User: How can a binder grip a site where arginines and acidic side chains surround a small hydrophobic patch and stretches of exposed backbone? The target is a DUF1508 domain-containing protein from Streptomycetaceae, and the binder is a nanobody, numbered sequentially along its chain.

Target: MTKGTGVSGTRCLVDMGADGRYGWRLVAQNGRVVARSGGCYEDHAGCRAAFAALCAGHATLAGGVQHTAGGNGWVWLLRDADGRTAALSGRSYERHSTCRTAYARFRALIAEEGPRWASTALR

Starting nanobody: QVQLQESGGGLVQAGGSLKLSCTASGLTLNSYSVGWFRQIARKKREFVASILGELEIANYLDSVKGRFIISRDDAKNTLYLQMNSLKPEDTAVYYCAARWGFGDMLPAGEPRYWGQGTQVTVSS

Here is the predicted structure of the unmutated complex.
Amino acid sequence: MTKGTGVSGTRCLVDMGADGRYGWRLVAQNGRVVARSGGCYEDHAGCRAAFAALCAGHATLAGGVQHTAGGNGWVWLLRDADGRTAALSGRSYERHSTCRTAYARFRALIAEEGPRWASTALR
Amino acid sequence: QVQLQESGGGLVQAGGSLKLSCTASGLTLNSYSVGWFRQIARKKREFVASILGELEIANYLDSVKGRFIISRDDAKNTLYLQMNSLKPEDTAVYYCAARWGFGDMLPAGEPRYWGQGTQVTVSS
């Protein structure tokens, strides 16, 4: 079994929120949040399974960049087949081009590391 | 200990404006997805608008886009809904709602915290 982190040192962390539900964060080696879960999950196992499903099925999901409500930035979202938010950016970006690049890097990262993450999380 | 308190409702003529406020205690709004729902008499609560935590992602019900503006003042821990060009069909009890984390405010069961509601009545 592989115990190492991803190529970039990026790892998935699952935390319980203030309302007792769980969410995941994809965190780079330097601590930067690359992506977050869009949903909340009733237990740790369900949250891990949702991340694994994202990793396994990512290629069929639609996403893109959109403007923030305050008008000062851009965020990216990735939606599941039901139209719910499966994942979203860990931060907002000042420029559209920077956000688009971050989104493309996230898609590439999931494609590269996703199979390993999906296998590990399901255990 | 978590409380959401709405204010700013009232009676207004069609075409008019109102600004709703929701002051939170026991939670910090920028760590939550927060938003507004409304309940028209004898109907289910319907989503109106949301703003997602520190990312400031806003979503709106199609029928209010361009007329309603959601905003947040983190220093006052207060959520706002500016309602312009009001129509009689906007008449409802408006509720402030919150869920921890980021992401969608739908379905109506997603928020775990709710205010008591404020009545908005739009007359012709």

Reply: It has to cover nonpolar surface while finding partners for the polar groups it takes away from water. All structures and binding effects discussed here come from computation, not measurement.

User: Does p.Trp100Gly with p.Ala108Val and p.Arg112Lys impair binding?

Reply: Yes, predicted binding is impaired. In the starting CDR3, Trp100 lies against target Gly17, Ala18 and Asp19, Arg112 forms a salt bridge with target Glu42, and Ala108 has no steady contact. The variant cannot be placed reliably, so the responsible change is unclear. The start remains the working design.

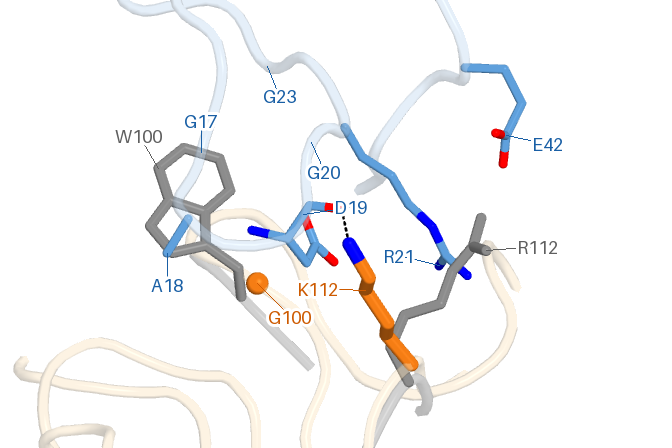
Changes p.Trp100Gly and p.Arg112Lys near target Asp19, Arg21 and Glu42, with old side chains gray, new ones orange and target residues blue. Throughout, dashed lines are the polar contacts of just the one model drawn; only those that persist from model to model count as bonds in the text.

User: Does p.Met105Asp with p.Pro107Arg improve binding, or is it a liability?

Reply: It's a predicted liability. Neither original CDR3 residue holds a steady contact, and the variant's placement is uncertain, so contacts don't explain the loss.

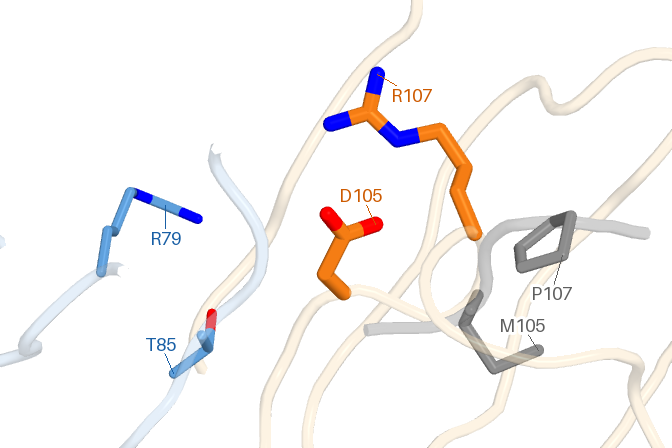
Changes p.Met105Asp and p.Pro107Arg, laid onto the earlier pose, near target Arg79 and Thr85.

User: Would p.Glu56Asp, p.Trp100Gly and p.Pro107Arg hurt how the binder sticks?

Reply: No, they're predicted to help, and this becomes the working design. In CDR2, the shorter Asp56 keeps the backbone hydrogen bond with target Ala69 and adds a bond to the backbone of target Gly70. Gly100 trades tryptophan's packing for a backbone hydrogen bond to target Asp19. Arg107 rests against target Arg84 despite their like charges, while binder Glu110 gains a salt bridge to that same arginine. Both CDR3 changes also appear in the earlier losing variants, which suggests a role for Asp56 without isolating it.

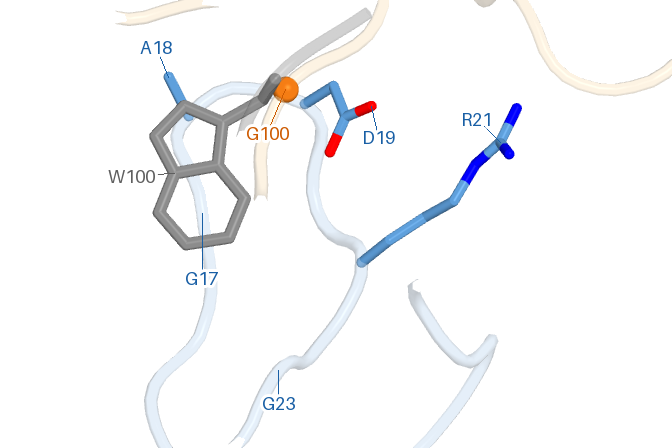
Change p.Trp100Gly beside target Gly17, Ala18 and Asp19.

User: Were the binder to carry p.Asn30Arg, p.Glu54Ser and p.Met105Asp, how would it fare?

Reply: Likely worse than the working design, by prediction. Glu54 in CDR2 pairs with target Arg36, whereas Asn30 in CDR1 and Met105 have no steady partners. Serine cannot keep that salt bridge, but with no dependable structure the cause stays open.

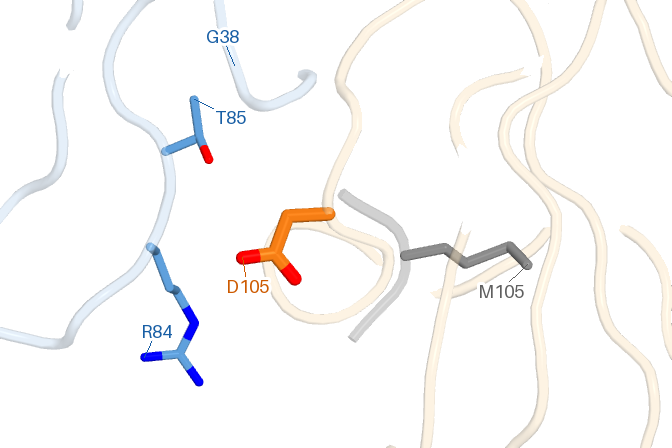
Change p.Met105Asp near target Gly38, Arg84 and Thr85.

User: Do p.Tyr32Leu, p.Asp56His and p.Ala58Val impair binding?

Reply: Yes, modelled binding weakens. Tyr32 in CDR1 touches target Ala18, while Asp56 and Ala58 sit against target Ala69. Histidine and valine may crowd that target loop, though the variant's geometry is unresolved.

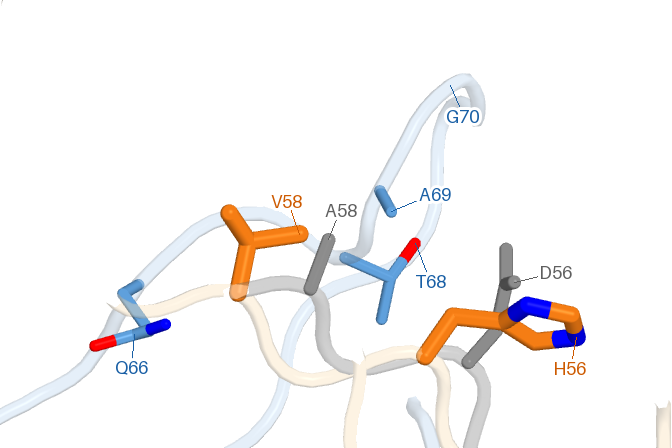
Changes p.Asp56His and p.Ala58Val beside target Thr68, Ala69 and Gly70.

User: Are p.Tyr32Val, p.Leu55Ser and p.Asp56Lys an improvement or a liability?

Reply: A large predicted liability, with no reliable placement. Leu55 in CDR2 nestles against target Leu88 and Arg91. Serine probably gives up that nonpolar contact, while lysine reverses the charge at position 56 and valine offers target Ala18 less surface than tyrosine.

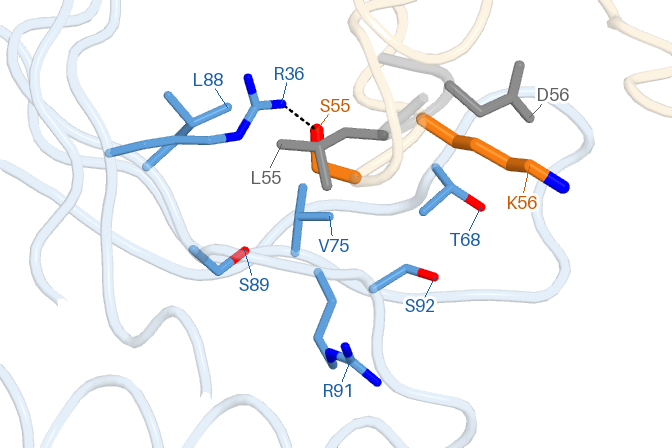
Changes p.Leu55Ser and p.Asp56Lys near target Thr68, Leu88 and Arg91.

User: Would p.Arg107Glu, p.Gly109Tyr and p.Glu110Gln hurt the binder's grip?

Reply: Yes, they're predicted to hurt. Glu107 swaps contact with target Arg84 for a salt bridge to target Arg79, and Tyr109 only grazes target Gly39. Gln110, however, loses both the backbone hydrogen bond to target Arg21 and the salt bridge with target Arg84. One attractive new charge pair apparently cannot repay the losses nearby.

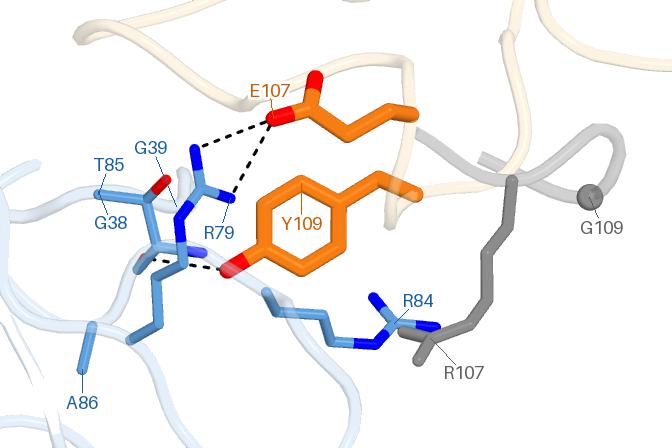
Changes p.Arg107Glu and p.Gly109Tyr near target Gly39, Arg79 and Arg84, with the old binder laid onto the new pose.

User: How would a variant with p.Ile57Val, p.Gly103Asn and p.Pro111Lys fare?

Reply: It's expected to bind far worse than the working design. Ile57 in CDR2 covers target Val75 and Leu88. In CDR3, Gly103 skims target Ser37 to Gly39, and Pro111 brushes target Arg21. No trustworthy complex emerges, but reduced hydrophobic cover, crowding at the glycine and repulsion between lysine and arginine are all plausible.

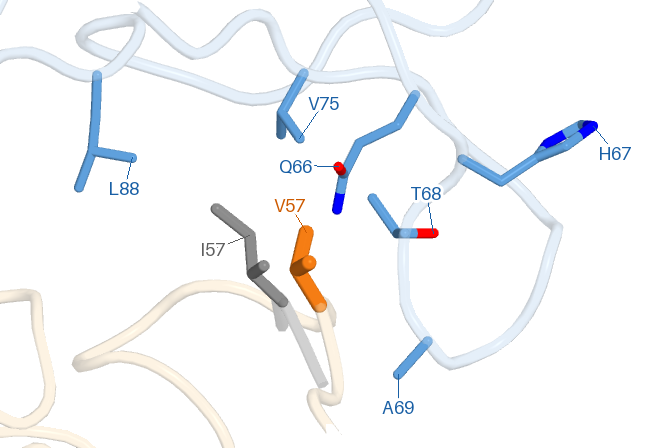
Change p.Ile57Val, laid onto the earlier pose, near target Val75 and Leu88.

User: Do p.Leu52Ile, p.Leu55Phe and p.Ile57Leu impair binding?

Reply: Yes, computed binding is impaired. Phe55 keeps leucine's partners and extends to target Val75, Gly90 and Ser92. But Ile52 loses contact with target Leu88, Leu57 shifts from that leucine toward target Gln66 and Leu77, and binder Asp56 loses its bond to target Gly70. All three changes preserve hydrophobicity, so shape seems to matter in CDR2.

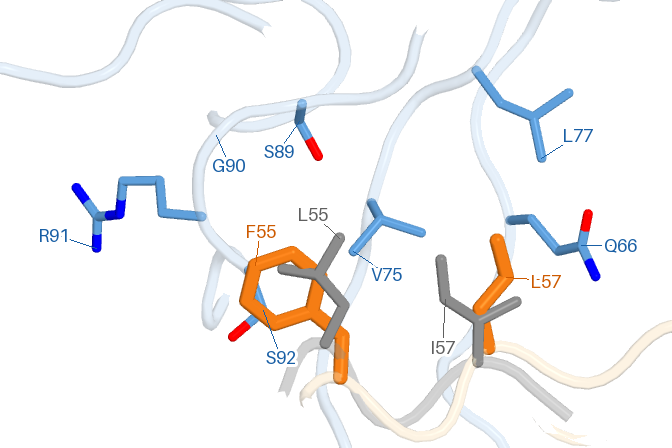
Changes p.Leu55Phe and p.Ile57Leu against target Val75, Leu77 and Arg91.

User: Do p.Met105Glu, p.Arg107Lys and p.Arg112Lys improve binding, or are they a liability?

Reply: They're predicted to be a severe liability. Met105 has no steady partner, but Arg107 leans on target Arg84, and Arg112 meets target Asp19, Arg21 and Glu42. Lysine keeps the charge without arginine's flat guanidinium group, which may matter here, although the new contacts cannot be established.

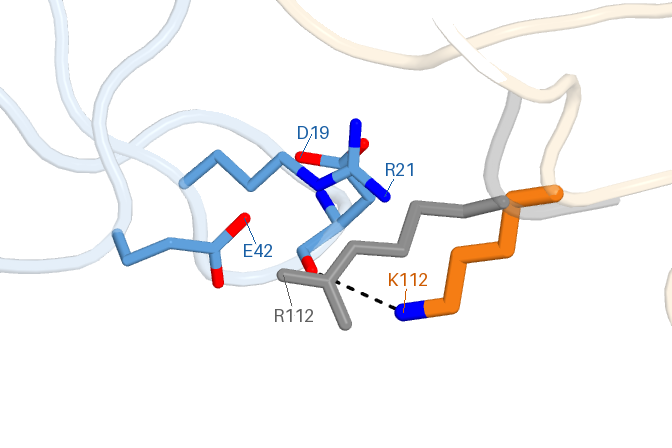
Change p.Arg112Lys near target Asp19, Arg21 and Glu42.

User: Would p.Arg99Ser, p.Glu110Ile and p.Arg112Pro hurt how it sticks?

Reply: Yes, they're predicted to hurt badly. Arg99 touches target Cys40, and all three original residues gather around target Arg21. The changes remove the groups that pair with target Arg84 and Glu42, and proline may distort CDR3. The variant finds no convincing fit.

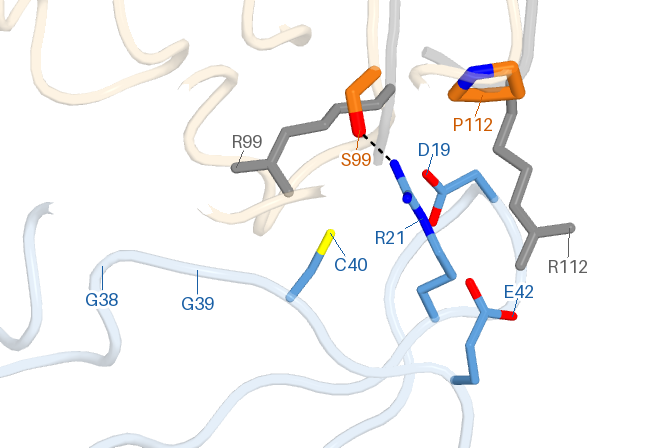
Changes p.Arg99Ser and p.Arg112Pro near target Arg21, Cys40 and Glu42.

User: Were it to carry p.Phe102His, p.Gly103Gln and p.Arg107Tyr, how would it compare?

Reply: Far worse in predicted binding. Phe102 in CDR3 lies against target Arg25 and Arg36. A more polar ring there, added bulk at position 103 or altered contact with target Arg84 could each contribute, but the structure is too uncertain to tell.

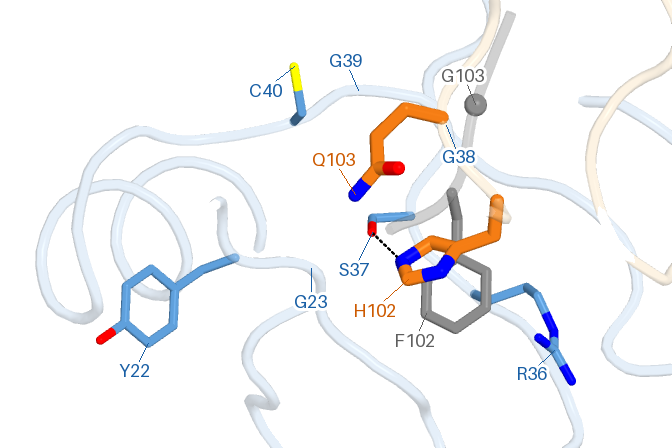
Changes p.Phe102His and p.Gly103Gln near target Arg36, Ser37 and Gly38.

User: Do p.Arg99Leu, p.Gly103Tyr and p.Arg107Val impair binding?

Reply: Yes, binding is expected to weaken. The arginines touching target Cys40 and Arg84 are gone, and no clear arrangement replaces them. Every replacement of Gly103 so far accompanies a loss, hinting at little room beside target Gly38, though it never changes alone.

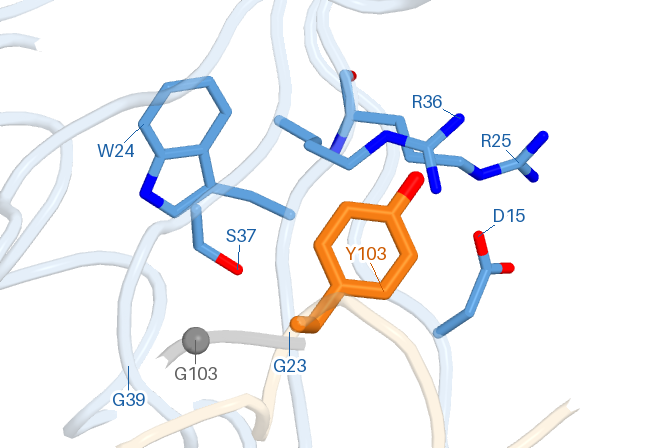
Change p.Gly103Tyr, laid onto the earlier pose, near target Arg25, Arg36 and Ser37.

User: Is p.Asp104Pro with p.Pro111Ala an improvement or a liability?

Reply: It improves predicted binding, and both changes join the working design. Pro104 rests on target Thr85, giving up aspartate's hydrogen bonds to target Gly38 and Thr85. Ala111 loses a faint contact with target Arg21, and binder Glu110 loses its salt bridge with target Arg84.

In return, binder Arg99 and Gly103 bond to the backbone of target Gly38. Binder Phe102 gains a backbone hydrogen bond to target Arg36 and now lies on target Gly17, Tyr22, Gly23 and Cys40. Since proline restricts the backbone, adding one and removing another may reshape CDR3 so that neighbouring residues fit better.

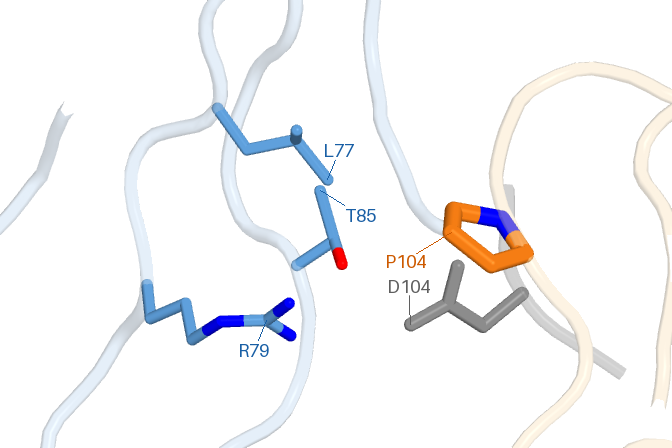
Change p.Asp104Pro near target Leu77, Arg79 and Thr85.

User: Would p.Arg99Tyr, p.Phe102Ser and p.Glu110Asn hurt binding?

Reply: Yes, the predicted harm is large, and the binder's position becomes uncertain. Serine probably cannot cover the glycine-rich surface beneath Phe102. The other changes put at risk the bonds from Arg99 to target Gly38 and from Glu110 to target Arg21.

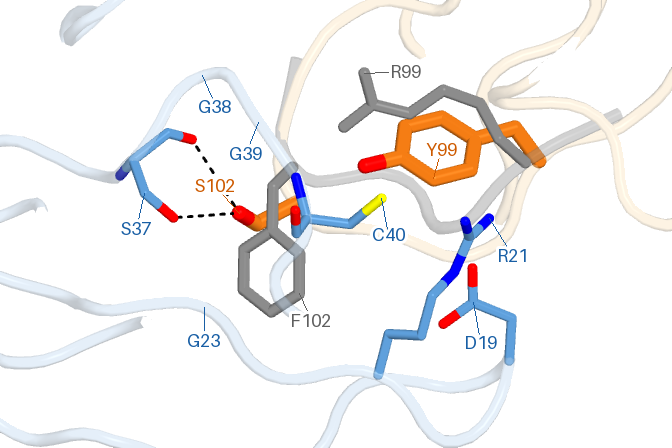
Changes p.Phe102Ser and p.Arg99Tyr near target Gly23, Gly38 and Cys40.

User: With p.Ala58Gly, p.Phe102Pro and p.Gly103Asn, how would the binder fare?

Reply: Far worse than the working design, the prediction says, with no settled complex. Gly58 lacks alanine's methyl group near target Ala69. Proline removes both the aromatic ring and the backbone NH at position 102, and asparagine may disturb the pairing of position 103 with target Gly38.

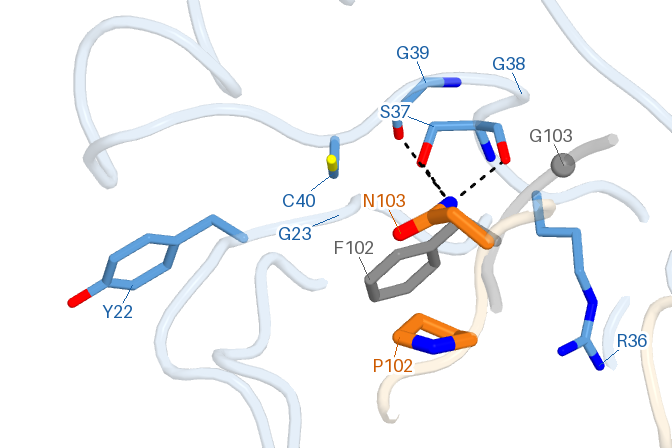
Changes p.Phe102Pro and p.Gly103Asn near target Tyr22, Arg36 and Gly38.

User: Do p.Gly53Pro, p.Glu54Ser and p.Met105Asp impair binding?

Reply: No, they improve predicted binding, and all three are kept. Where methionine has no steady contact, Asp105 forms a salt bridge with target Arg79 and hydrogen bonds to the side chain and backbone of target Thr85. Ser54 holds target Arg36 by a hydrogen bond instead of a salt bridge, while Pro53 has no steady partner and may stiffen CDR2. Binder Phe102 loses its contacts with target Arg36 and Cys40, and Arg107 loses a bond to target Asp82.

Both p.Glu54Ser and p.Met105Asp also occur in a losing combination, so their value seems to depend on context, perhaps on Pro53 or the reshaped CDR3.

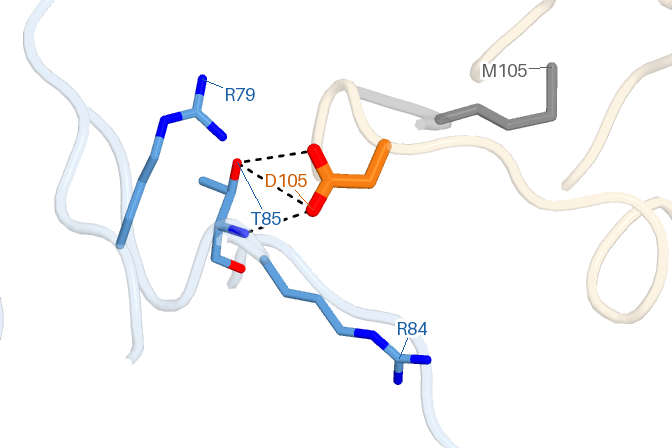
Change p.Met105Asp beside target Arg79, Arg84 and Thr85.

User: Which design comes out best overall?

Reply: That variant, which is predicted to bind far better than the start and has a confidently modelled interface. It carries p.Gly53Pro, p.Glu54Ser, p.Glu56Asp, p.Trp100Gly, p.Asp104Pro, p.Met105Asp, p.Pro107Arg and p.Pro111Ala.

Final nanobody: QVQLQESGGGLVQAGGSLKLSCTASGLTLNSYSVGWFRQIARKKREFVASILPSLDIANYLDSVKGRFIISRDDAKNTLYLQMNSLKPEDTAVYYCAARGGFGPDLRAGEARYWGQGTQVTVSS

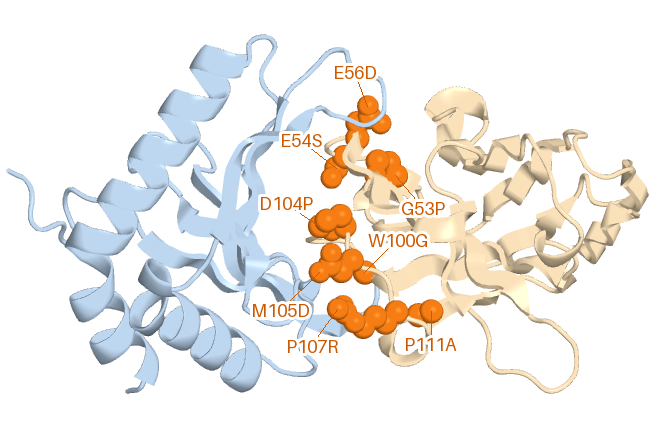
The whole final complex, with the target pale blue, the binder pale orange and side chains that differ from the start as orange spheres.

User: So what does this target want from a binder?

Reply: In CDR2, the predictions favor well-fitted aliphatic side chains, Leu55 and Ile57, over target Val75, Leu77 and Leu88. Short polar residues flank them: Ser54 at target Arg36, and Asp56 along the backbone of target Ala69 and Gly70.

In CDR3, they favor an aromatic Phe102 over target Gly17, Tyr22 and Gly23, with Gly100 and Gly103 bringing the backbone close to target Asp19 and Gly38. Pro104 sits on target Thr85, and a short acid, Asp105, meets target Arg79. They also favor keeping Arg99, Arg107, Glu110 and Arg112, even where like charges lie close.

They disfavor shrinking or reshaping the CDR2 hydrophobes, putting histidine or lysine at position 56, replacing Phe102, enlarging Gly103 and treating lysine as equivalent to arginine. Because every variant combines changes, these preferences are inferred from combinations, and each needs judging in its own loop context.